The HEPN domain-containing protein from Bacteroidota offers a mostly helical site where acidic and basic side chains are interspersed with nonpolar ones. A binder has to cover the nonpolar surface while compensating the charged groups that it shields from water. The binder examined here is a nanobody (VHH).

Target sequence: MRQQMDEESIQALVSYRMKRAKETLHEADILIKDNCYNAAVNRLYYACYYAVIALLVKNHITAQTHDGVKQMFGMHFVLTGKIDRRYSRFYSQLFNDRMSGDYDDFLFYDEDMLSELRPLSEEFITVIENII

Starting nanobody sequence: EVQLVESGGGLVQAGGSLRLFCAASGFAVSDARISWLRQAPGKRREWVALIKATGSTEYADSVKDRFTISRDNAKNTVSLQMNSLKPEDTAIYFCARGLYSGPPDDEDNYLYWGQGTQVTVSS

Folding the sequences together gives this model.
């Protein structure tokens, strides 16, 4: 009871998180235009993350950590065939790259990578939006 | 729906040429990293060539200077021109859309695969 949300509150949170996903995608576009590629990777991860947690809350699934979110996404949507496992590979790589960018004197993201990552991130968000 | 469909495979004599095509739908090839990979009977799949979203290309050493990957954005296709073919080039050739980074010979780095087209080079 105390931890349960009514359906109206769930829908409001879903709408907010999807809005954040799209706003965060735009933040990444600004960073890419300014050649801030490491920061753009971080923003693209959060854009995808906001879409994933919108999907989780829509389906009454809770997770407390970024690892938990990735695990619940895989368990409930990928292993069940609701989302193609190839998008799980994408999300996992992006999850790891946001971690590497936080620590990494040896990783440099460049225009080639971002030219491919940005469209993939939008595709991922669209796939999630289509099943919310 | 994303699809990759290869065509252009066939039988060719050693020293001959063949051009493979990969037709993409559901995404723009200009936004993607596309590889050709090949698998000979009883062998592991090996990477052959890639073209990046920016147009940059890379080739495996075994095909460098004989094969050319190129892209037609208007037709949304990627092609592989194969010249000076050898019997060891005999394989099923796949096009695949890669992720945004990672080693091209790692199959976990590919998001979508075509069904493949057979190339047979006779001596």
């Amino acid at each position: 009871m105390r931890q349960q949300m009514d359906e109206e509150s769930i829908q409001a949170l879903v709408s907010y998180r999807m809005k954040r996903a799209k706003e965060t995608l735009h933040e990444a576009d600004i960073l890419i235009k300014d050649n801030c590629y490491n920061a753009a990777v971080n923003r693209l991860y959060y854009a995808c993350y906001y879409a994933v947690i919108a999907l989780l809350v829509k389906n009454h699934i809770t997770a407390q950590t970024h690892d938990g979110v990735k695990q619940m996404f895989g368990m409930h949507f990928v292993l069940t065939g609701k989302i193609d496992r190839r998008y799980s590979r994408f999300y996992s790589q992006l999850f790891n790259d946001r971690m590497s960018g936080d620590y990494d004197d040896f990783l440099f993201y460049d225009e080639d990578m971002l030219s491919e990552l940005r469209p993939l991130s939008e595709e991922f968000i669209t796939v999630i939006e289509n099943i919310i | 729906e994303v699809q990759l469909v290869e065509s252009g495979g066939g039988l060719v004599q050693a020293g001959g040429s063949l051009r493979l095509f990969c037709a993409a739908s559901g995404f723009a090839v200009s936004d993607a990293r596309i590889s050709w990979l090949r698998q000979a009977p009883g062998k592991r799949r090996e990477w052959v060539a890639l073209i990046k979203a920016t147009g940059s290309t890379e080739y495996a050493d075994s095909v460098k200077d004989r094969f050319t990957i190129s892209r037609d954005n208007a037709k949304n296709t990627v092609s592989l021109q194969m010249n000076s073919l050898k019997p060891e080039d005999t394989a099923i050739y796949f096009c695949a859309r890669g992720l945004y980074s990672g080693p091209p010979d790692d199959e976990d780095n590919y998001l979508y695969w075509g069904q493949g087209t057979q190339v047979t080079v006779s001596s």

All structures and binding outcomes are computed predictions, not measurements. Residues are numbered sequentially along each chain rather than by an antibody scheme. Each design is compared with the parent sequence, meaning the best one up to that point.

## Design 1: R97Y

R97Y replaces a CDR3 arginine that lies against target L120 and forms a salt bridge with target E123. The edit is predicted to weaken binding greatly, and the nanobody can no longer be placed reliably on the target. Tyrosine retains bulk but has no positive charge, so loss of the salt bridge is a likely contributor.

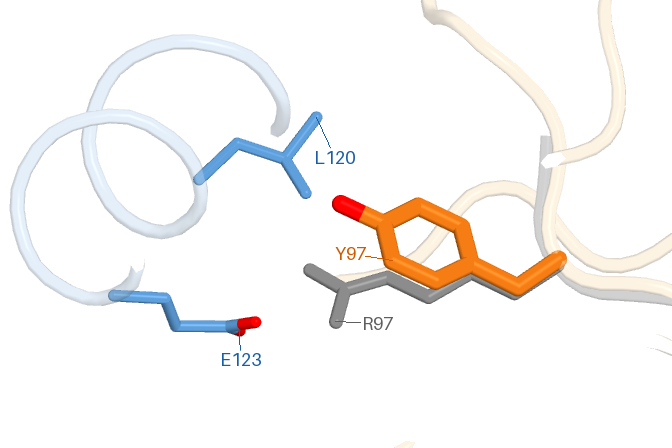
R97Y is laid onto the parent's pose near target L120 and E123, with the old side chain gray, the new one orange and target residues blue. The close-ups each come from a single predicted structure, whose polar contacts are dashed; the text follows the consensus of the predictions, so the two can differ.

## Design 2: L111W

In CDR3, L111W changes a leucine that rests against target R86. Predicted binding is much weaker, with no dependable placement of the binder. The indole ring may be too large for the space that leucine occupies beside the helix.

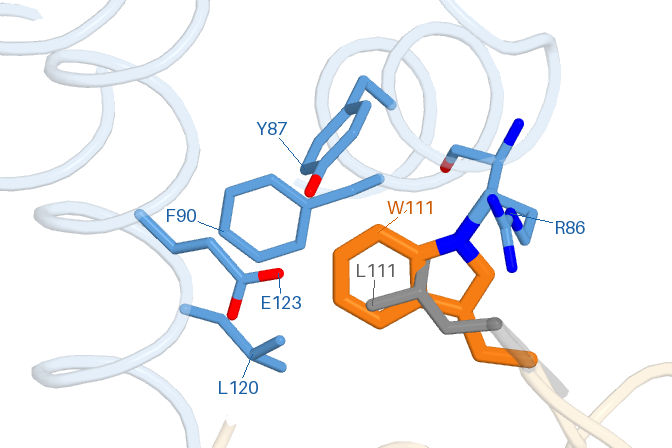
L111W is shown with target R86, Y87, F90, L120 and E123.

## Design 3: S101D

S101D puts an acid in place of the CDR3 serine that hydrogen-bonds to target Q93. This is predicted to weaken binding. The aspartate contacts target M113 but does not keep the hydrogen bond, and its charge is probably unfavorable near target D97.

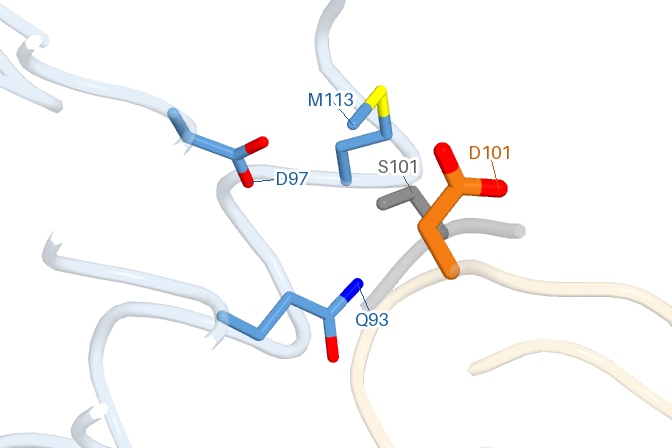
S101D appears alongside target Q93, D97 and M113.

## Design 4: K52R+Y100R

K52R+Y100R alters two loops. K52 in CDR2 forms a salt bridge with target D112. Y100 in CDR3 contacts target F90, Q93, D97, M113, E116 and L117, and hydrogen-bonds to D97 and to the backbone of Q93 and L94.

Together the edits are predicted to weaken binding sharply, and the bound arrangement becomes uncertain. Losing the tyrosine's combination of ring packing and hydrogen bonds is a plausible cause, although this design alone cannot separate the edits.

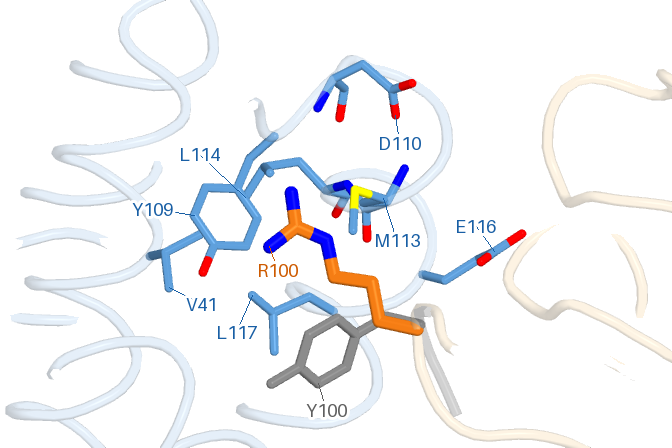
Y100R is overlaid on the parent's pose, with target V41, Y109, D110, M113, L114, E116 and L117.

## Design 5: R33G

R33G removes a CDR1 side chain that lies along target E116 and forms a salt bridge with it. A large loss of binding is predicted, and no trustworthy complex emerges. Glycine offers neither charge nor side-chain packing, and it may also loosen the loop.

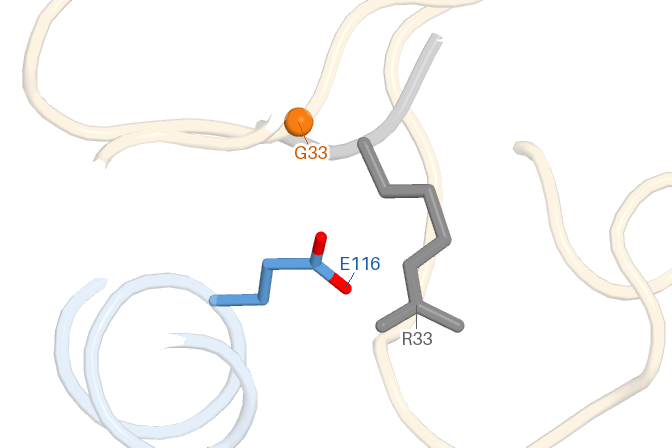
R33G is shown next to target E116.

## Design 6: F27H

F27H changes a CDR1 phenylalanine that only grazes target E123. The edit is predicted to weaken binding severely, leaving the binder's position unresolved. So marginal a contact does not explain the result. One possibility is that the phenyl ring supports the shape of CDR1 better than the smaller, more polar histidine.

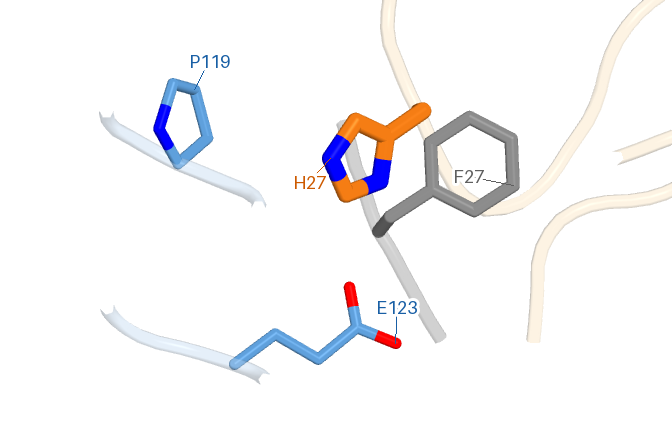
F27H is drawn with target P119 and E123.

## Design 7: F27Y

F27Y adds a hydroxyl to the same binder ring at the edge of target E123. Predicted binding is essentially unchanged, and the parent sequence keeps phenylalanine. The tyrosine makes no persistent target contact. Its tolerance, set against the histidine result, suggests a structural role for a six-membered aromatic ring.

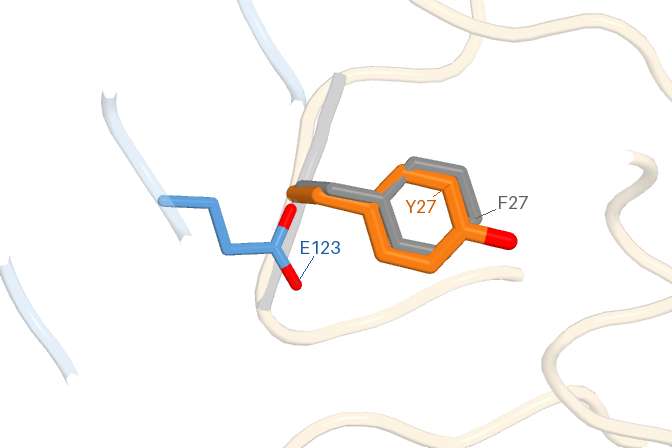
F27Y is shown with target E123.

## Design 8: K52R

K52R by itself exchanges the CDR2 lysine paired with target D112 for another basic residue. It is predicted to strengthen binding and enters the parent sequence. Arginine keeps both the packing and the salt bridge with D112, so the gain may come from better pairing geometry between its planar guanidinium group and the carboxylate. This result also points to Y100R as the damaging edit in design 4.

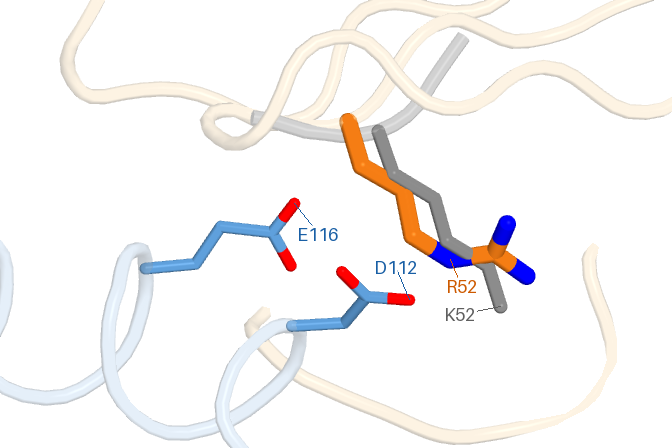
K52R appears with target D112 and E116.

## Design 9: D31Y+D108G

D31Y+D108G removes two binder acids. D31 in CDR1 rests on target P119, while D108 in CDR3 lies against target R89 in the current parent sequence and makes a backbone hydrogen bond to it. The pair is predicted to weaken binding.

Y31 still meets target P119, and G108 keeps the hydrogen bond but loses the packing against target R89. That loss, a more flexible CDR3 or added bulk at binder position 31 could each be responsible.

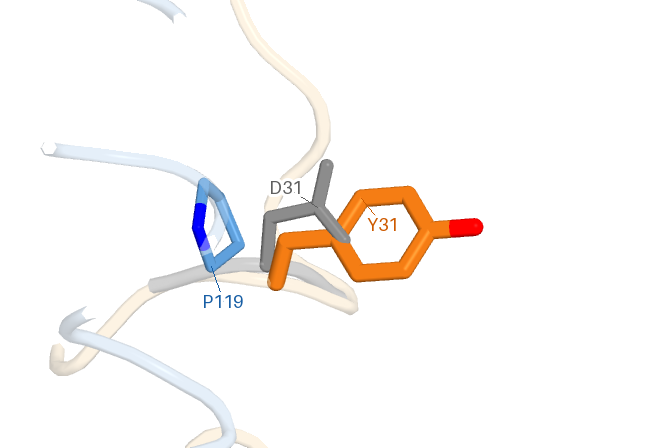
D31Y is shown beside target P119.

## Design 10: L99W

L99W enlarges a CDR3 leucine that sits against target R89 and F90. Modelled binding weakens greatly, and no reliable docking arrangement remains. As at binder position 111, a space suited to leucine probably cannot accommodate tryptophan.

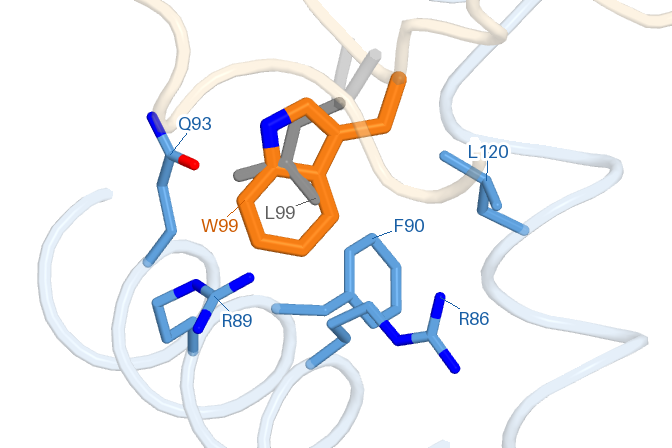
L99W is drawn among target R86, R89, F90, Q93 and L120.

## Design 11: R97N+D108W

R97N+D108W replaces the binder arginine paired with target E123 and the aspartate that contacts target R89 and hydrogen-bonds to it through the backbone. The combination is predicted to weaken binding drastically. The complex is too uncertain for new contacts to be assigned. Loss of the positive charge would be consistent with design 1, but the bulky tryptophan may also contribute.

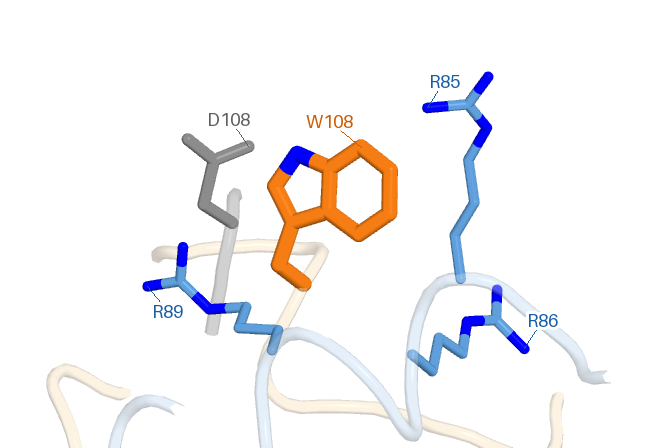
D108W is shown with target R85, R86 and R89.

## Design 12: Y112L

At the end of CDR3, Y112L replaces a tyrosine that hydrogen-bonds to target Y87. The edit is predicted to strengthen binding and joins K52R in the parent sequence.

The leucine itself only brushes target R86. Elsewhere, framework residue V2 gains contact with target R86, and binder L111 with target R89 and L120, while binder S101 loses its hydrogen bond to target Q93. The smaller side chain may let its neighbors settle closer to the target, outweighing the lost hydrogen bonds.

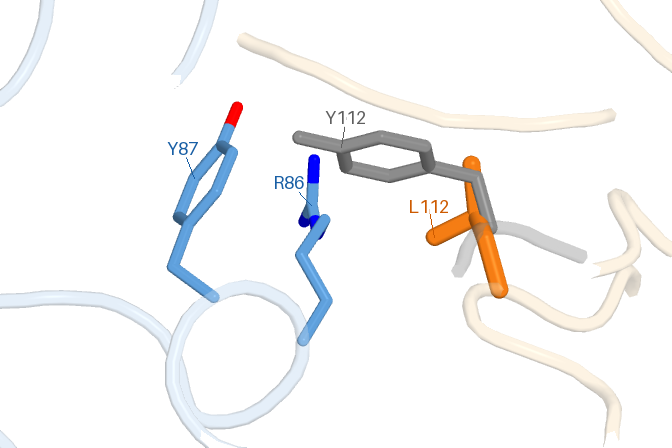
Y112L appears with target R86 and Y87.

## Design 13: S101K+E107D

S101K+E107D changes two CDR3 residues: S101, which now touches target M113, and E107, which has no consistent target contact. The pair is predicted to strengthen binding, and both edits are carried into the parent sequence.

K101 lies against target Q93 and forms a salt bridge with target D97, and D107 makes a backbone hydrogen bond to target R89. Binder Y100 gives up its packing against target D97 and M113. A benefit from positive charge at position 101 would fit the opposite result with aspartate, but neither edit is tested alone.

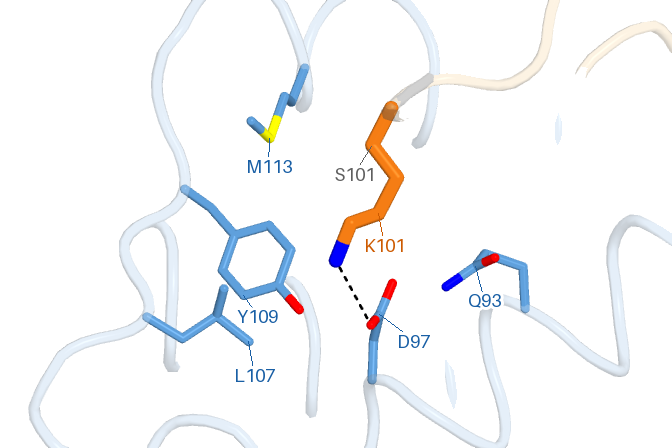
S101K is shown with target Q93, D97, L107, Y109 and M113.

## Design 14: D31K+R97K

D31K+R97K places lysine at two binder positions, where D31 contacts target P119 and R97 spans target L120 and E123. Binding is predicted to weaken substantially.

K31 still touches target P119, and K97 keeps the salt bridge to target E123 but not the contact with L120. Binder V2 loses target R86, and binder L111 loses target R89 and L120. Meanwhile, binder Y100 gains target M113 and L120, and K101 also gains M113. The interface appears to shift, which could reflect the charge reversal at position 31, the different shape of lysine at 97, or both.

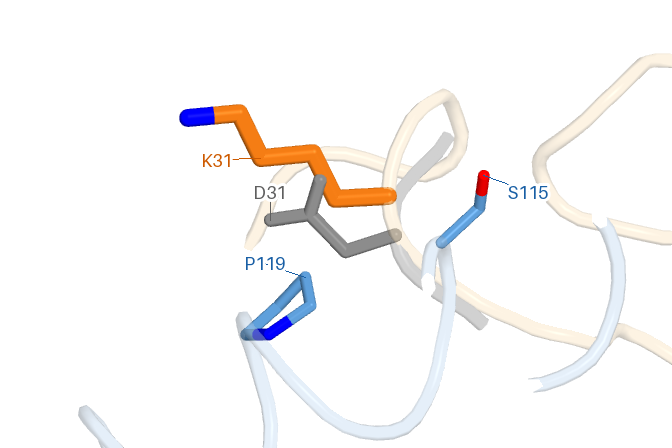
D31K is drawn with target S115 and P119.

## Design 15: F27H+R97K

F27H+R97K alters the binder phenylalanine that skims target E123 and the arginine that engages target L120 and E123. These edits are predicted to weaken binding by a wide margin.

H27 has no lasting target contact, K97 again keeps only the salt bridge, and binder V2 loses target R86. Lysine seems unable to reproduce arginine's packing, but its cost is unclear because F27H alone is highly unfavorable in design 6.

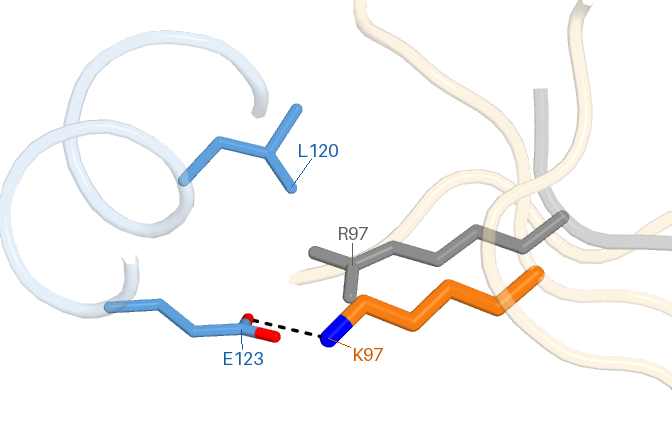
R97K is shown with target L120 and E123.

## What the predictions favor

The best sequence overall is design 13, which carries K52R+S101K+E107D+Y112L and is predicted to bind far more strongly than the starting nanobody.

Final sequence: EVQLVESGGGLVQAGGSLRLFCAASGFAVSDARISWLRQAPGKRREWVALIRATGSTEYADSVKDRFTISRDNAKNTVSLQMNSLKPEDTAIYFCARGLYKGPPDDDDNYLLWGQGTQVTVSS

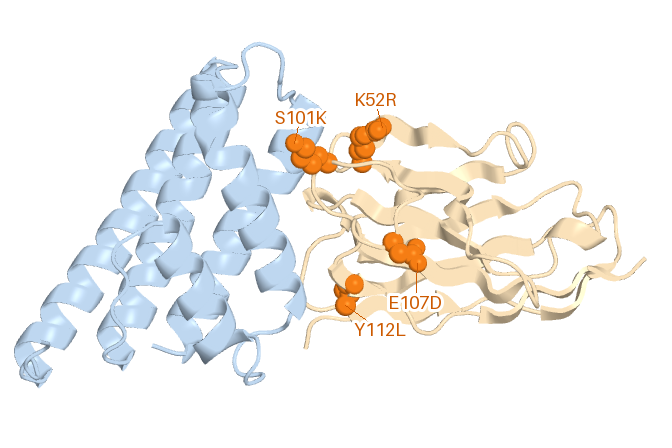
The whole final complex is shown with the target pale blue, the binder pale orange and the side chains that differ from the start as orange spheres.

The predictions favor basic binder residues opposite the target's acids: R33 with target E116, R52 with target D112, R97 with target E123 and K101 with target D97. Arginine is preferred to lysine at 52, and possibly at 97, where it also covers target L120. At the center, they favor a tyrosine at binder position 100, which contacts target F90 and L117 while hydrogen-bonding to the helix, and leucines at 99 and 111.

Around this core, binder A53 and T54 hydrogen-bond to target E116 and D112, respectively, and binder D107, D108 and Y110 hold target R89 through backbone hydrogen bonds. Residues with little direct contact also matter, with leucine favored over tyrosine at binder position 112, and phenylalanine or tyrosine over histidine at 27.

The predictions argue against removing the binder's arginines at 33 or 97, enlarging 99 or 111 to tryptophan, placing arginine at 100, or introducing an acid at 101. Replacements of binder D31 and D108 occur only in unfavorable pairs, so the case for keeping those aspartates is less certain.